# Design review: a minibinder against a Microbacteriaceae alpha/beta fold hydrolase

Target sequence: MHREITVPFHDGFTWARLTEPAEPTGAAPLFVLHGGPGMAHDYVRNLDALADLTGRTVVHYDQIGCGRSSHHPDAPREQWMPQLFVDEFHSLRAALGIESYHVLGQSWGGMLGAEIAVRRPAGLEGLMICNSPASMQLWLEGAARLRSELPAE

Starting binder sequence: SPDIDAAKKLVAKVIAEFEKIEAEKEDEDDEDADELMRMIWAVIFYDLMSLDLPEEHKEHLIEIAEAVNGGDSSVVDLLKEFLEALDQ

Predicted structure:
């Protein structure tokens, strides 16, 4: 089951798609950070299977300037810094009322996930970065390091 | 053990999903299907490692993750082997 929404962000909006499990477990939602141009959004949507597999809500969204989210062709180049995309993530998360969450990032989405994580936000329970077979090895090492560095709850 | 039971249920569902993806492949070199399975596996690995499982099972999961990362073509077989280990 899924639904689409738009959430105000700056003077535009962010488009998101939520996939709900048939049998929720109460597990915190998973945000999927899609990679840059050339990655098939169909495979981002195919991660819908994780909702029923894991019993958690899966959230897809188009990052500002992309896809179904608002486009800002006249915005100064200086506005397209990593912090803008981190702010968008948290704006969407807060608008959805999500306080505890996981992040899966593919390619650029993996870099954005790392930018989110290094800021040590409240409620980030896990980060998964998927780039390549070699990147999966680095991800396993990075995940162990991040777990040791996260604040105790 | 409730966490062993949770792991068995999850792994069985994942095996079924991966068998479906394999059956729907257009050819043996369907890189998009393989990437989909790797992304699903990353989340499943995280969930399984978050359970309170005996250390031998966590070590087994890490070995599976290393094999998947190294290009092992039979993640379904590795998961079936893990499911059998959980039954012991």
């Amino acid at each position: 089951m899924h639904r689409e929404i738009t959430v105000p962000f700056h003077d535009g909006f962010t488009w998101a798609r939520l996939t709900e499990p048939a049998e929720p477990t109460g597990a915190a939602p998973l945000f999927v950070l899609h990679g840059g141009p050339g990655m098939a959004h169909d495979y981002v949507r195919n991660l819908d299977a994780l909702a029923d597999l894991t019993g958690r809500t899966v959230v897809h969204y188009d990052q500002i300037g992309c896809g179904r989210s608002s486009h800002h062709p006249d915005a100064p180049r200086e506005q397209w810094m990593p912090q803008l995309f981190v702010d968008e993530f948290h704006s969407l998360r807060a608008a959805l009322g999500i306080e505890s969450y996981h992040v899966l990032g593919q390619s650029w989405g993996g870099m954005l996930g790392a930018e989110i994580a290094v800021r040590r936000p409240a409620g980030l329970e896990g980060l998964m970065i998927c780039n390549s077979p070699a990147s999966m090895q680095l991800w396993l090492e990075g995940a162990a390091r991040l777990r040791s560095e996260l604040p105790a709850e | 053990s409730p966490d062993i039971d949770a792991a068995k249920k999850l792994v069985a569902k994942v095996i079924a999903e991966f068998e479906k993806i394999e059956a729907e492949k257009e050819d043996e070199d369907d890189e998009d299907a393989d990437e989909l399975m790797r992304m699903i596996w990353a989340v499943i690995f995280y969930d399984l490692m978050s359970l309170d499982l005996p250390e031998e099972h966590k070590e087994h999961l890490i070995e599976i993750a290393e094999a998947v990362n190294g290009g092992d073509s039979s993640v379904v077989d590795l998961l079936k082997e893990f499911l059998e280990a959980l039954d012991q």

The target was an alpha/beta fold hydrolase from Microbacteriaceae, possibly a single domain of it. The site was largely hydrophobic, formed by target L47, A49, L50 and L53 on a helical stretch and L30, M128 and C130 on neighbouring strands, with polar R56, H102 and Q106 alongside. The 88-residue binder laid helix 2 across this surface, while helix 1 reached target L53 and helix 3 touched target P133.

All structures and outcomes here were computed, with no affinity measurements behind them. Each design was made from the running best, initially the starting binder, and its mutations were carried forward only if it outperformed that parent.

## E35→R, I40→L and E66→L

On binder helix 2, E35 hydrogen-bonded to target Q106 and I40 rested against target L50. Binder E66, on helix 3, only grazed target Q137. Mutating all three was predicted to impair binding severely.

The binder shifted, its R35 made only faint contact with target Q106, and its L66 had no stable partner. Binder L40 reached both L47 and L50 of the target. These modest contact changes did not explain so large a loss.

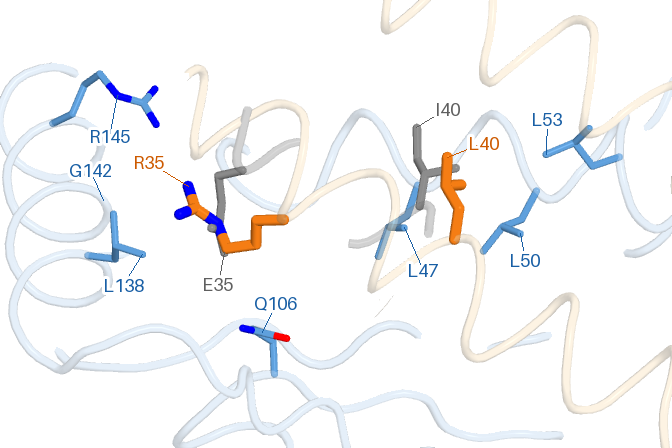
Binder I40→L and E35→R near target L47, L50 and Q106, with old side chains in gray, new ones in orange and target residues in blue. The close-ups each come from a single predicted structure, whose polar contacts are dashed; the description keeps to bonds found in a majority of the models.

## V14→A and D47→S

Binder V14, on helix 1, lightly touched target L53, while D47 on helix 2 formed a salt bridge with target R56. This design underperformed the running best in silico.

Binder A14 kept the light touch, but S47 made no lasting contact and the binder moved on the site. Serine is short and uncharged, so the missing salt bridge was the likeliest cause, although the smaller side chain at position 14 may have contributed.

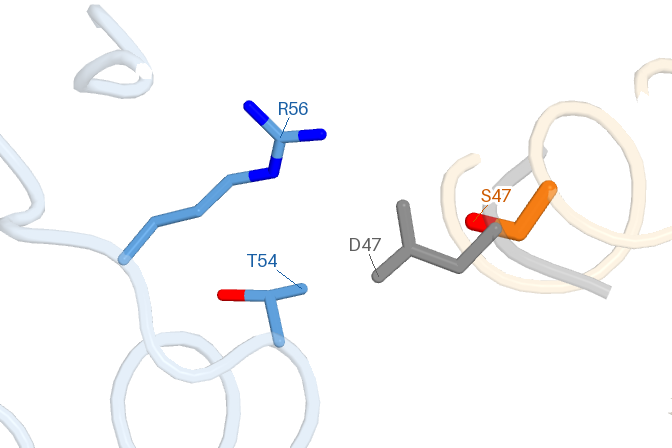
Binder D47→S beside target T54 and R56.

## A33→G, E35→D and D47→S

All three mutations fell on binder helix 2, where A33 had no regular target contact, E35 bonded to target Q106 and D47 paired with target R56. In silico, the design underperformed by a wide margin.

The binder could not be placed reliably, leaving no new contacts to interpret. Glycine and aspartate both favor helices less than the residues they replaced, so a weakened helix may have compounded the loss of charge at position 47.

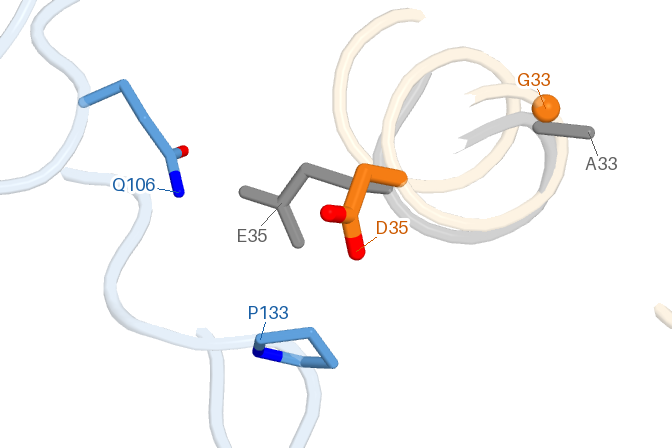
Binder E35→D and A33→G, shown with target Q106 and P133.

## E17→K, D47→N and N69→Q

Binder E17, on helix 1, lay against target A49 and L53, and binder D47 bridged to target R56. On helix 3, N69 hydrogen-bonded to the backbone of target P133. Together the mutations were predicted to impair binding greatly.

Binder K17 only brushed target A49. Binder N47 met target T54 and hydrogen-bonded to R56 without pairing charges, while binder Q69 kept the backbone bond and leaned on target M136. Poorer helix 1 packing and the lost salt bridge were both plausible causes.

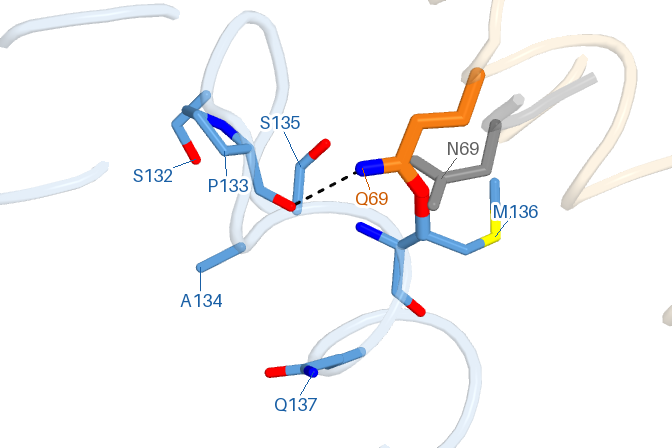
Binder N69→Q beside target P133, M136 and their neighbours.

## V43→L, D47→N and A65→L

Binder V43, on helix 2, nestled among target L30, L50 and M128, one turn from the bridge between binder D47 and target R56. Binder A65, on helix 3, had no consistent contact. The design underperformed heavily in silico.

No dependable binding arrangement emerged. Leucine branches farther from the backbone than valine and may have fitted the pocket poorly, but its effect could not be separated from the other mutations.

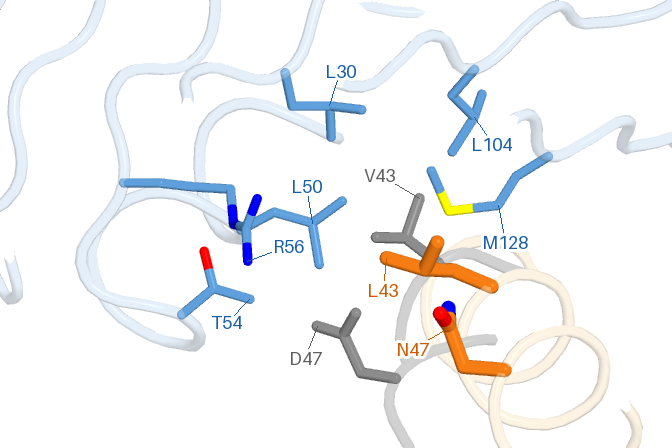
Binder V43→L and D47→N with target L30, L50, R56 and M128.

## A42→Y and N69→G

On helix 2, binder A42 skimmed target M128 and C130, while binder N69 held the backbone of target P133. The prediction for this pair was sharply impaired binding.

Binder Y42 pressed against target M128 and C130, binder G69 lost hold of the target, and the whole binder shifted. The large ring may have displaced helix 2 even as it added contact, and glycine may have loosened helix 3 besides removing a hydrogen bond.

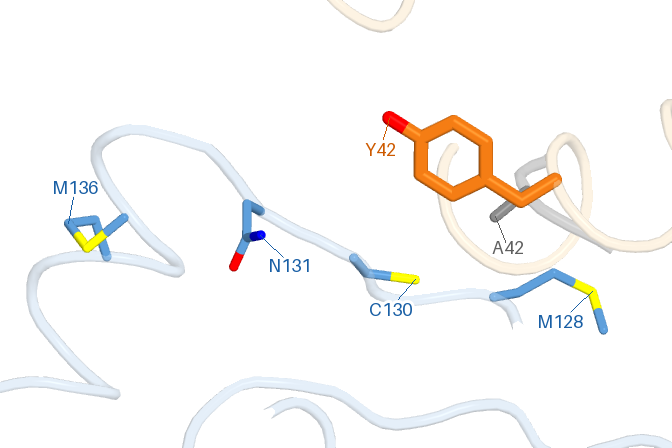
Binder A42→Y near target M128 and C130.

## V43→M and A65→L

Binder V43 occupied the pocket lined by target L30, L50 and M128, and binder A65 had no steady partner. Predicted binding was essentially unchanged, and neither mutation was kept.

Binder M43 retained the pocket contacts and extended to target R56 and H102, while binder L65 just reached target M136. Flexible, unbranched methionine probably adapted to the available space, though its wider reach brought no net gain.

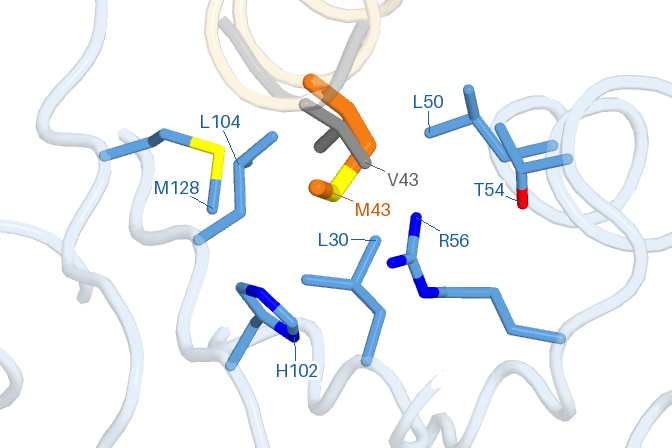
Binder V43→M among target L30, L50, R56, H102 and M128.

## D32→N and E35→K

Near the start of binder helix 2, D32 had no persistent target contact and E35 hydrogen-bonded to target Q106. The design performed about level with the running best in silico.

Neither new side chain engaged the target. Since even a charge reversal was tolerated, the hydrogen bond to target Q106 appeared to contribute little.

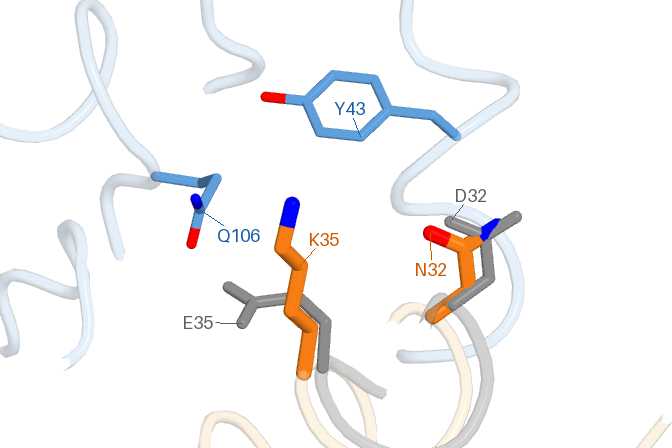
Binder E35→K and D32→N with target Y43 and Q106.

## I40→L and Y46→H

Binder I40 contacted target L50. Farther along helix 2, Y46 lay against target H102, G126 and M128, hydrogen-bonding to H102 and the backbone of target E125. This design outperformed its parent in silico and became the running best, carrying both mutations forward.

Binder L40 spanned target L47 and L50. Binder H46 kept the bond to target H102 and the contact with M128, but gave up E125 and G126. Binder A42 and I44 also settled against target M128 and L50, respectively. A smaller ring and a differently branched aliphatic side chain may have seated helix 2 more snugly, though neither mutation was tested alone.

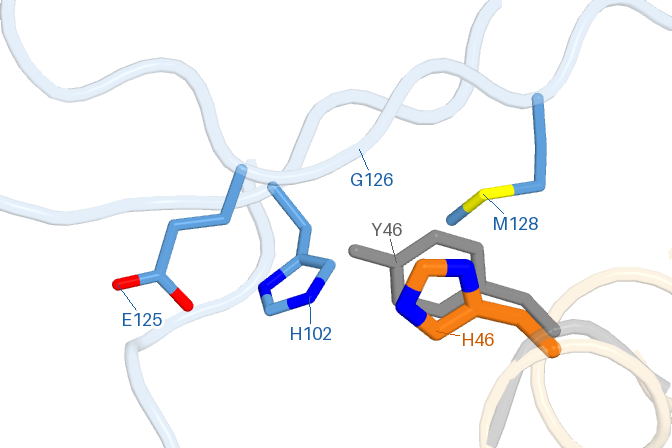
Binder Y46→H beside target H102, E125, G126 and M128.

## A33→L, L36→Q and A42→G

Along binder helix 2, A33 grazed target Y43, L36 rested on target Y43 and N46, and A42 sat against target M128. These mutations were predicted to impair binding substantially.

Binder Q36 hydrogen-bonded to target N46 but left Y43. Binder L33 found no partner, and G42 scarcely reached target M128. Binder H46 also lost its hold on target H102 and M128, suggesting that glycine one turn away had unsettled that part of the helix.

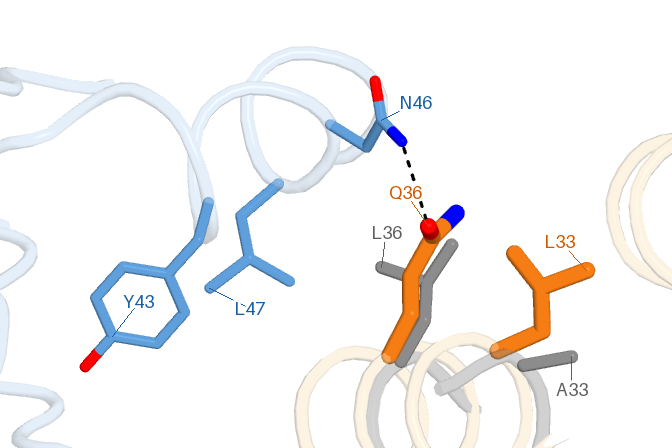
Binder L36→Q and A33→L near target Y43, N46 and L47.

## L10→M, L36→E and D47→A

Binder L10, on helix 1, brushed target L53, binder L36 covered target Y43 and N46, and binder D47 paired with target R56. The combination underperformed in silico.

Binder M10 remained peripheral, E36 kept only target N46, and A47 could form no salt bridge. Binder H46 also parted from target H102. A new bridge between binder K13 and target E23 apparently failed to offset these losses.

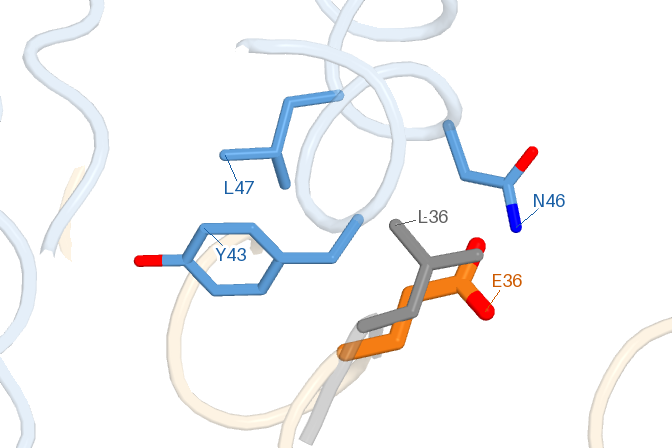
Binder L36→E with target Y43, N46 and L47.

## E17→Y, H60→M and L61→V

In the running best, binder E17 leaned on target L53, while H60 and L61 on binder helix 3 made no sustained target contact. The mutations were predicted to improve binding, and all three entered the new running best.

Binder Y17 covered target A49 and L53, and binder K13 gained a salt bridge with target E23. An aromatic ring probably suited this nonpolar patch better than a carboxylate. Binder M60 and V61 stayed off the target, but could have helped through the binder's own fold, so tyrosine could not take sole credit.

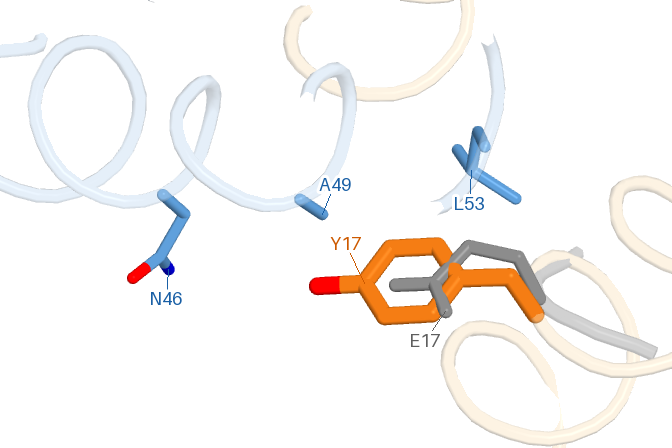
Binder E17→Y beside target N46, A49 and L53.

## K13→H and Y17→W

On helix 1, binder K13 bridged to target E23, hydrogen-bonded to the backbone of D52 and lay along L53. Binder Y17 covered target A49 and L53. Replacing both produced a design that underperformed badly in silico.

Binder W17 preserved the tyrosine's contacts, whereas H13 hardly reached target D52 and L53. Position 13 was therefore the likelier source of the loss, as histidine lacks lysine's length and dependable positive charge.

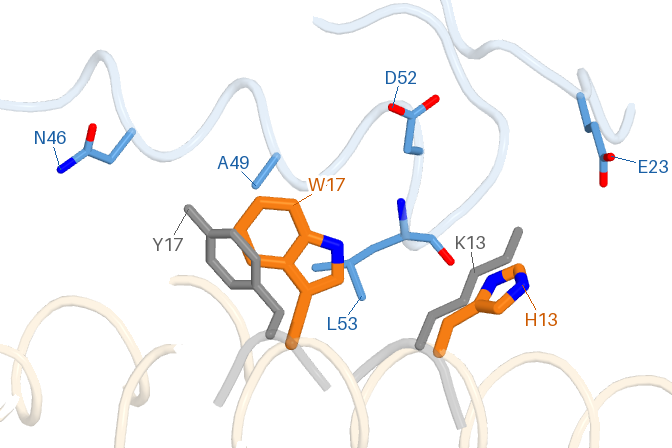
Binder K13→H and Y17→W with target E23, A49, D52 and L53.

## E35→K and D47→Y

Binder E35 by now only skimmed target Q106, while binder D47 still paired with target R56. This pair of mutations was predicted to impair binding strongly.

Binder K35 made glancing contact with target N131, as did binder Y47 with target R56. Because E35→K had been tolerated in an earlier background, exchanging the salt bridge for a bulky neutral ring was the more probable cause.

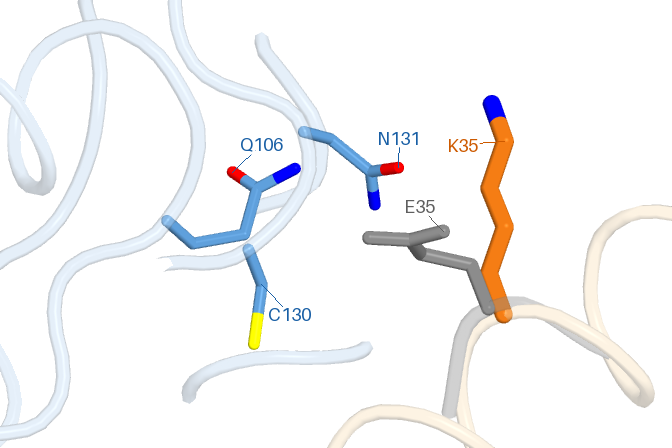
Binder E35→K near target Q106, C130 and N131.

## D30→L, L36→M and V43→S

Binder D30, in a loop, lightly touched target Y43. Binder L36 lay on target Y43 and N46, and binder V43 on target L30 and L50. In silico, the running best outperformed this design.

The new loop leucine made no stable contact, binder M36 kept only target N46, and binder S43 kept only target L50. A small hydroxyl side chain probably left the hydrophobic pocket underfilled, and losing contact with target Y43 may have added to the cost.

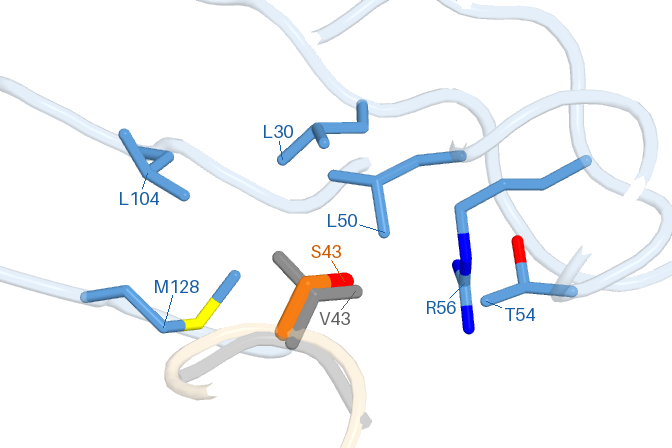
Binder V43→S among target L30, L50, L104 and M128.

## L36→T and L40→M

Binder L36 contacted target Y43 and N46, and binder L40 spanned target L47 and L50. The mutations made no appreciable difference to predicted binding, so the running best stood.

Binder T36 hydrogen-bonded to target N46, binder M40 met target A49 and L50, and binder M39 picked up target V44. The design seemed to trade one set of contacts for a comparable one.

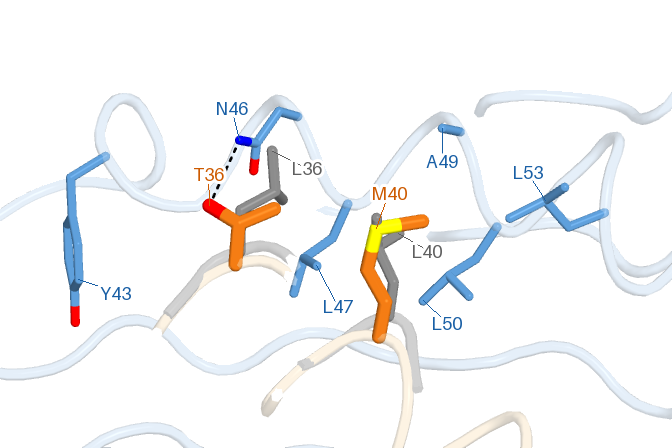
Binder L40→M and L36→T with target N46, L47, A49 and L50.

## K13→Y and V43→L

Binder K13 engaged target E23, D52 and L53, while binder V43 sat between target L30 and L50. The resulting design drastically underperformed in silico.

Its position on the target was too uncertain to assign contacts. Both designs containing V43→L ended this way, consistent with a poor fit for leucine, although each also removed a charged side chain that had formed a salt bridge.

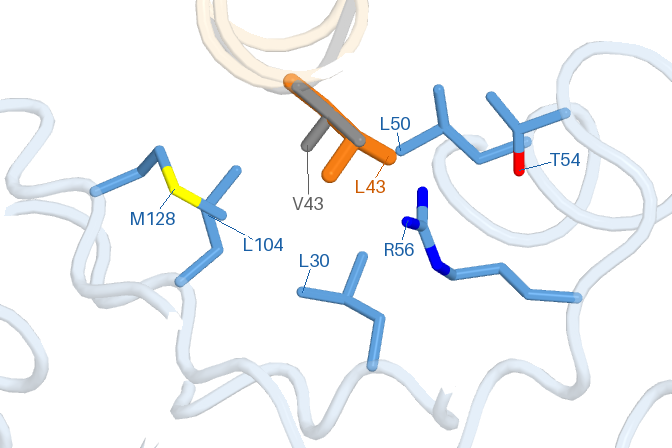
Binder V43→L, overlaid on the earlier design's pose, with target L30, L50 and M128.

## Y17→D and L36→M

Binder Y17 lay across target A49 and L53, and binder L36 across target Y43 and N46. Changing the two was predicted to impair binding.

Binder D17 retained only target L53, and the bridge from binder K13 to target E23 disappeared. Binder M36 contacted target N46 and L47. A short, charged side chain probably covered the nonpolar patch less well than tyrosine, though methionine may have shared the blame.

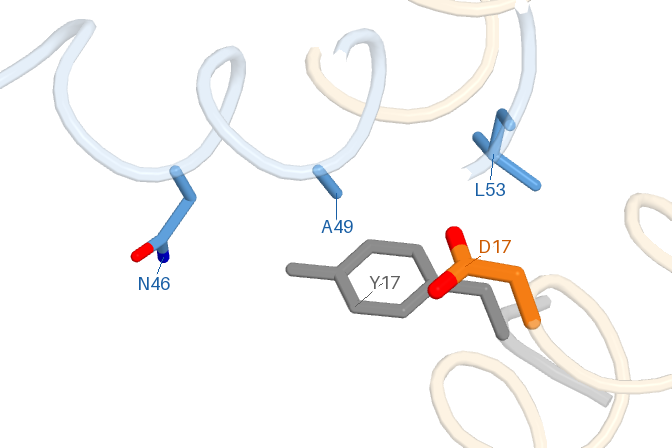
Binder Y17→D beside target N46, A49 and L53.

## The resulting binder and what the target favors

The best design overall combined E17→Y, I40→L, Y46→H, H60→M and L61→V. It far outperformed the starting binder in silico, and its interface was predicted with confidence.

Final binder sequence: SPDIDAAKKLVAKVIAYFEKIEAEKEDEDDEDADELMRMLWAVIFHDLMSLDLPEEHKEMVIEIAEAVNGGDSSVVDLLKEFLEALDQ

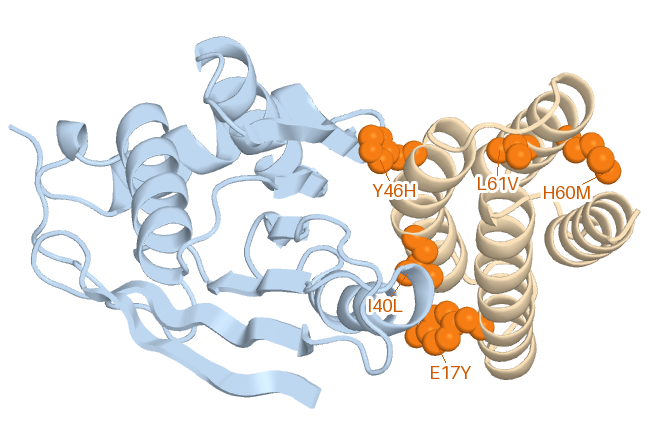
The whole final complex, with the target in pale blue, the binder in pale orange and side chains that differ from the start as orange spheres.

The predictions favored a hydrophobic face on binder helix 2, with L36, M39, L40, A42 and V43 covering target Y43, L47, L50, L30, M128 and C130. Binder position 43 suited valine and tolerated methionine, and threonine at 36 was tolerated together with methionine at 40. Binder M39 made broad contact but was never varied. Histidine at 46, bonded to target H102, and tyrosine at 17, over target A49 and L53, each arrived with other mutations in an improved design.

The predictions also favored two charged anchors, binder D47 against target R56 and binder K13 against target E23 and the D52 backbone. Every design that replaced either underperformed, whereas the bond from binder E35 to target Q106 looked dispensable. Other binder choices to avoid were leucine or serine at 43, tyrosine or glycine at 42, and lysine or aspartate at 17. Because mutations always came in groups, each of these preferences remained an inference, with the retention of D47 the most widely supported.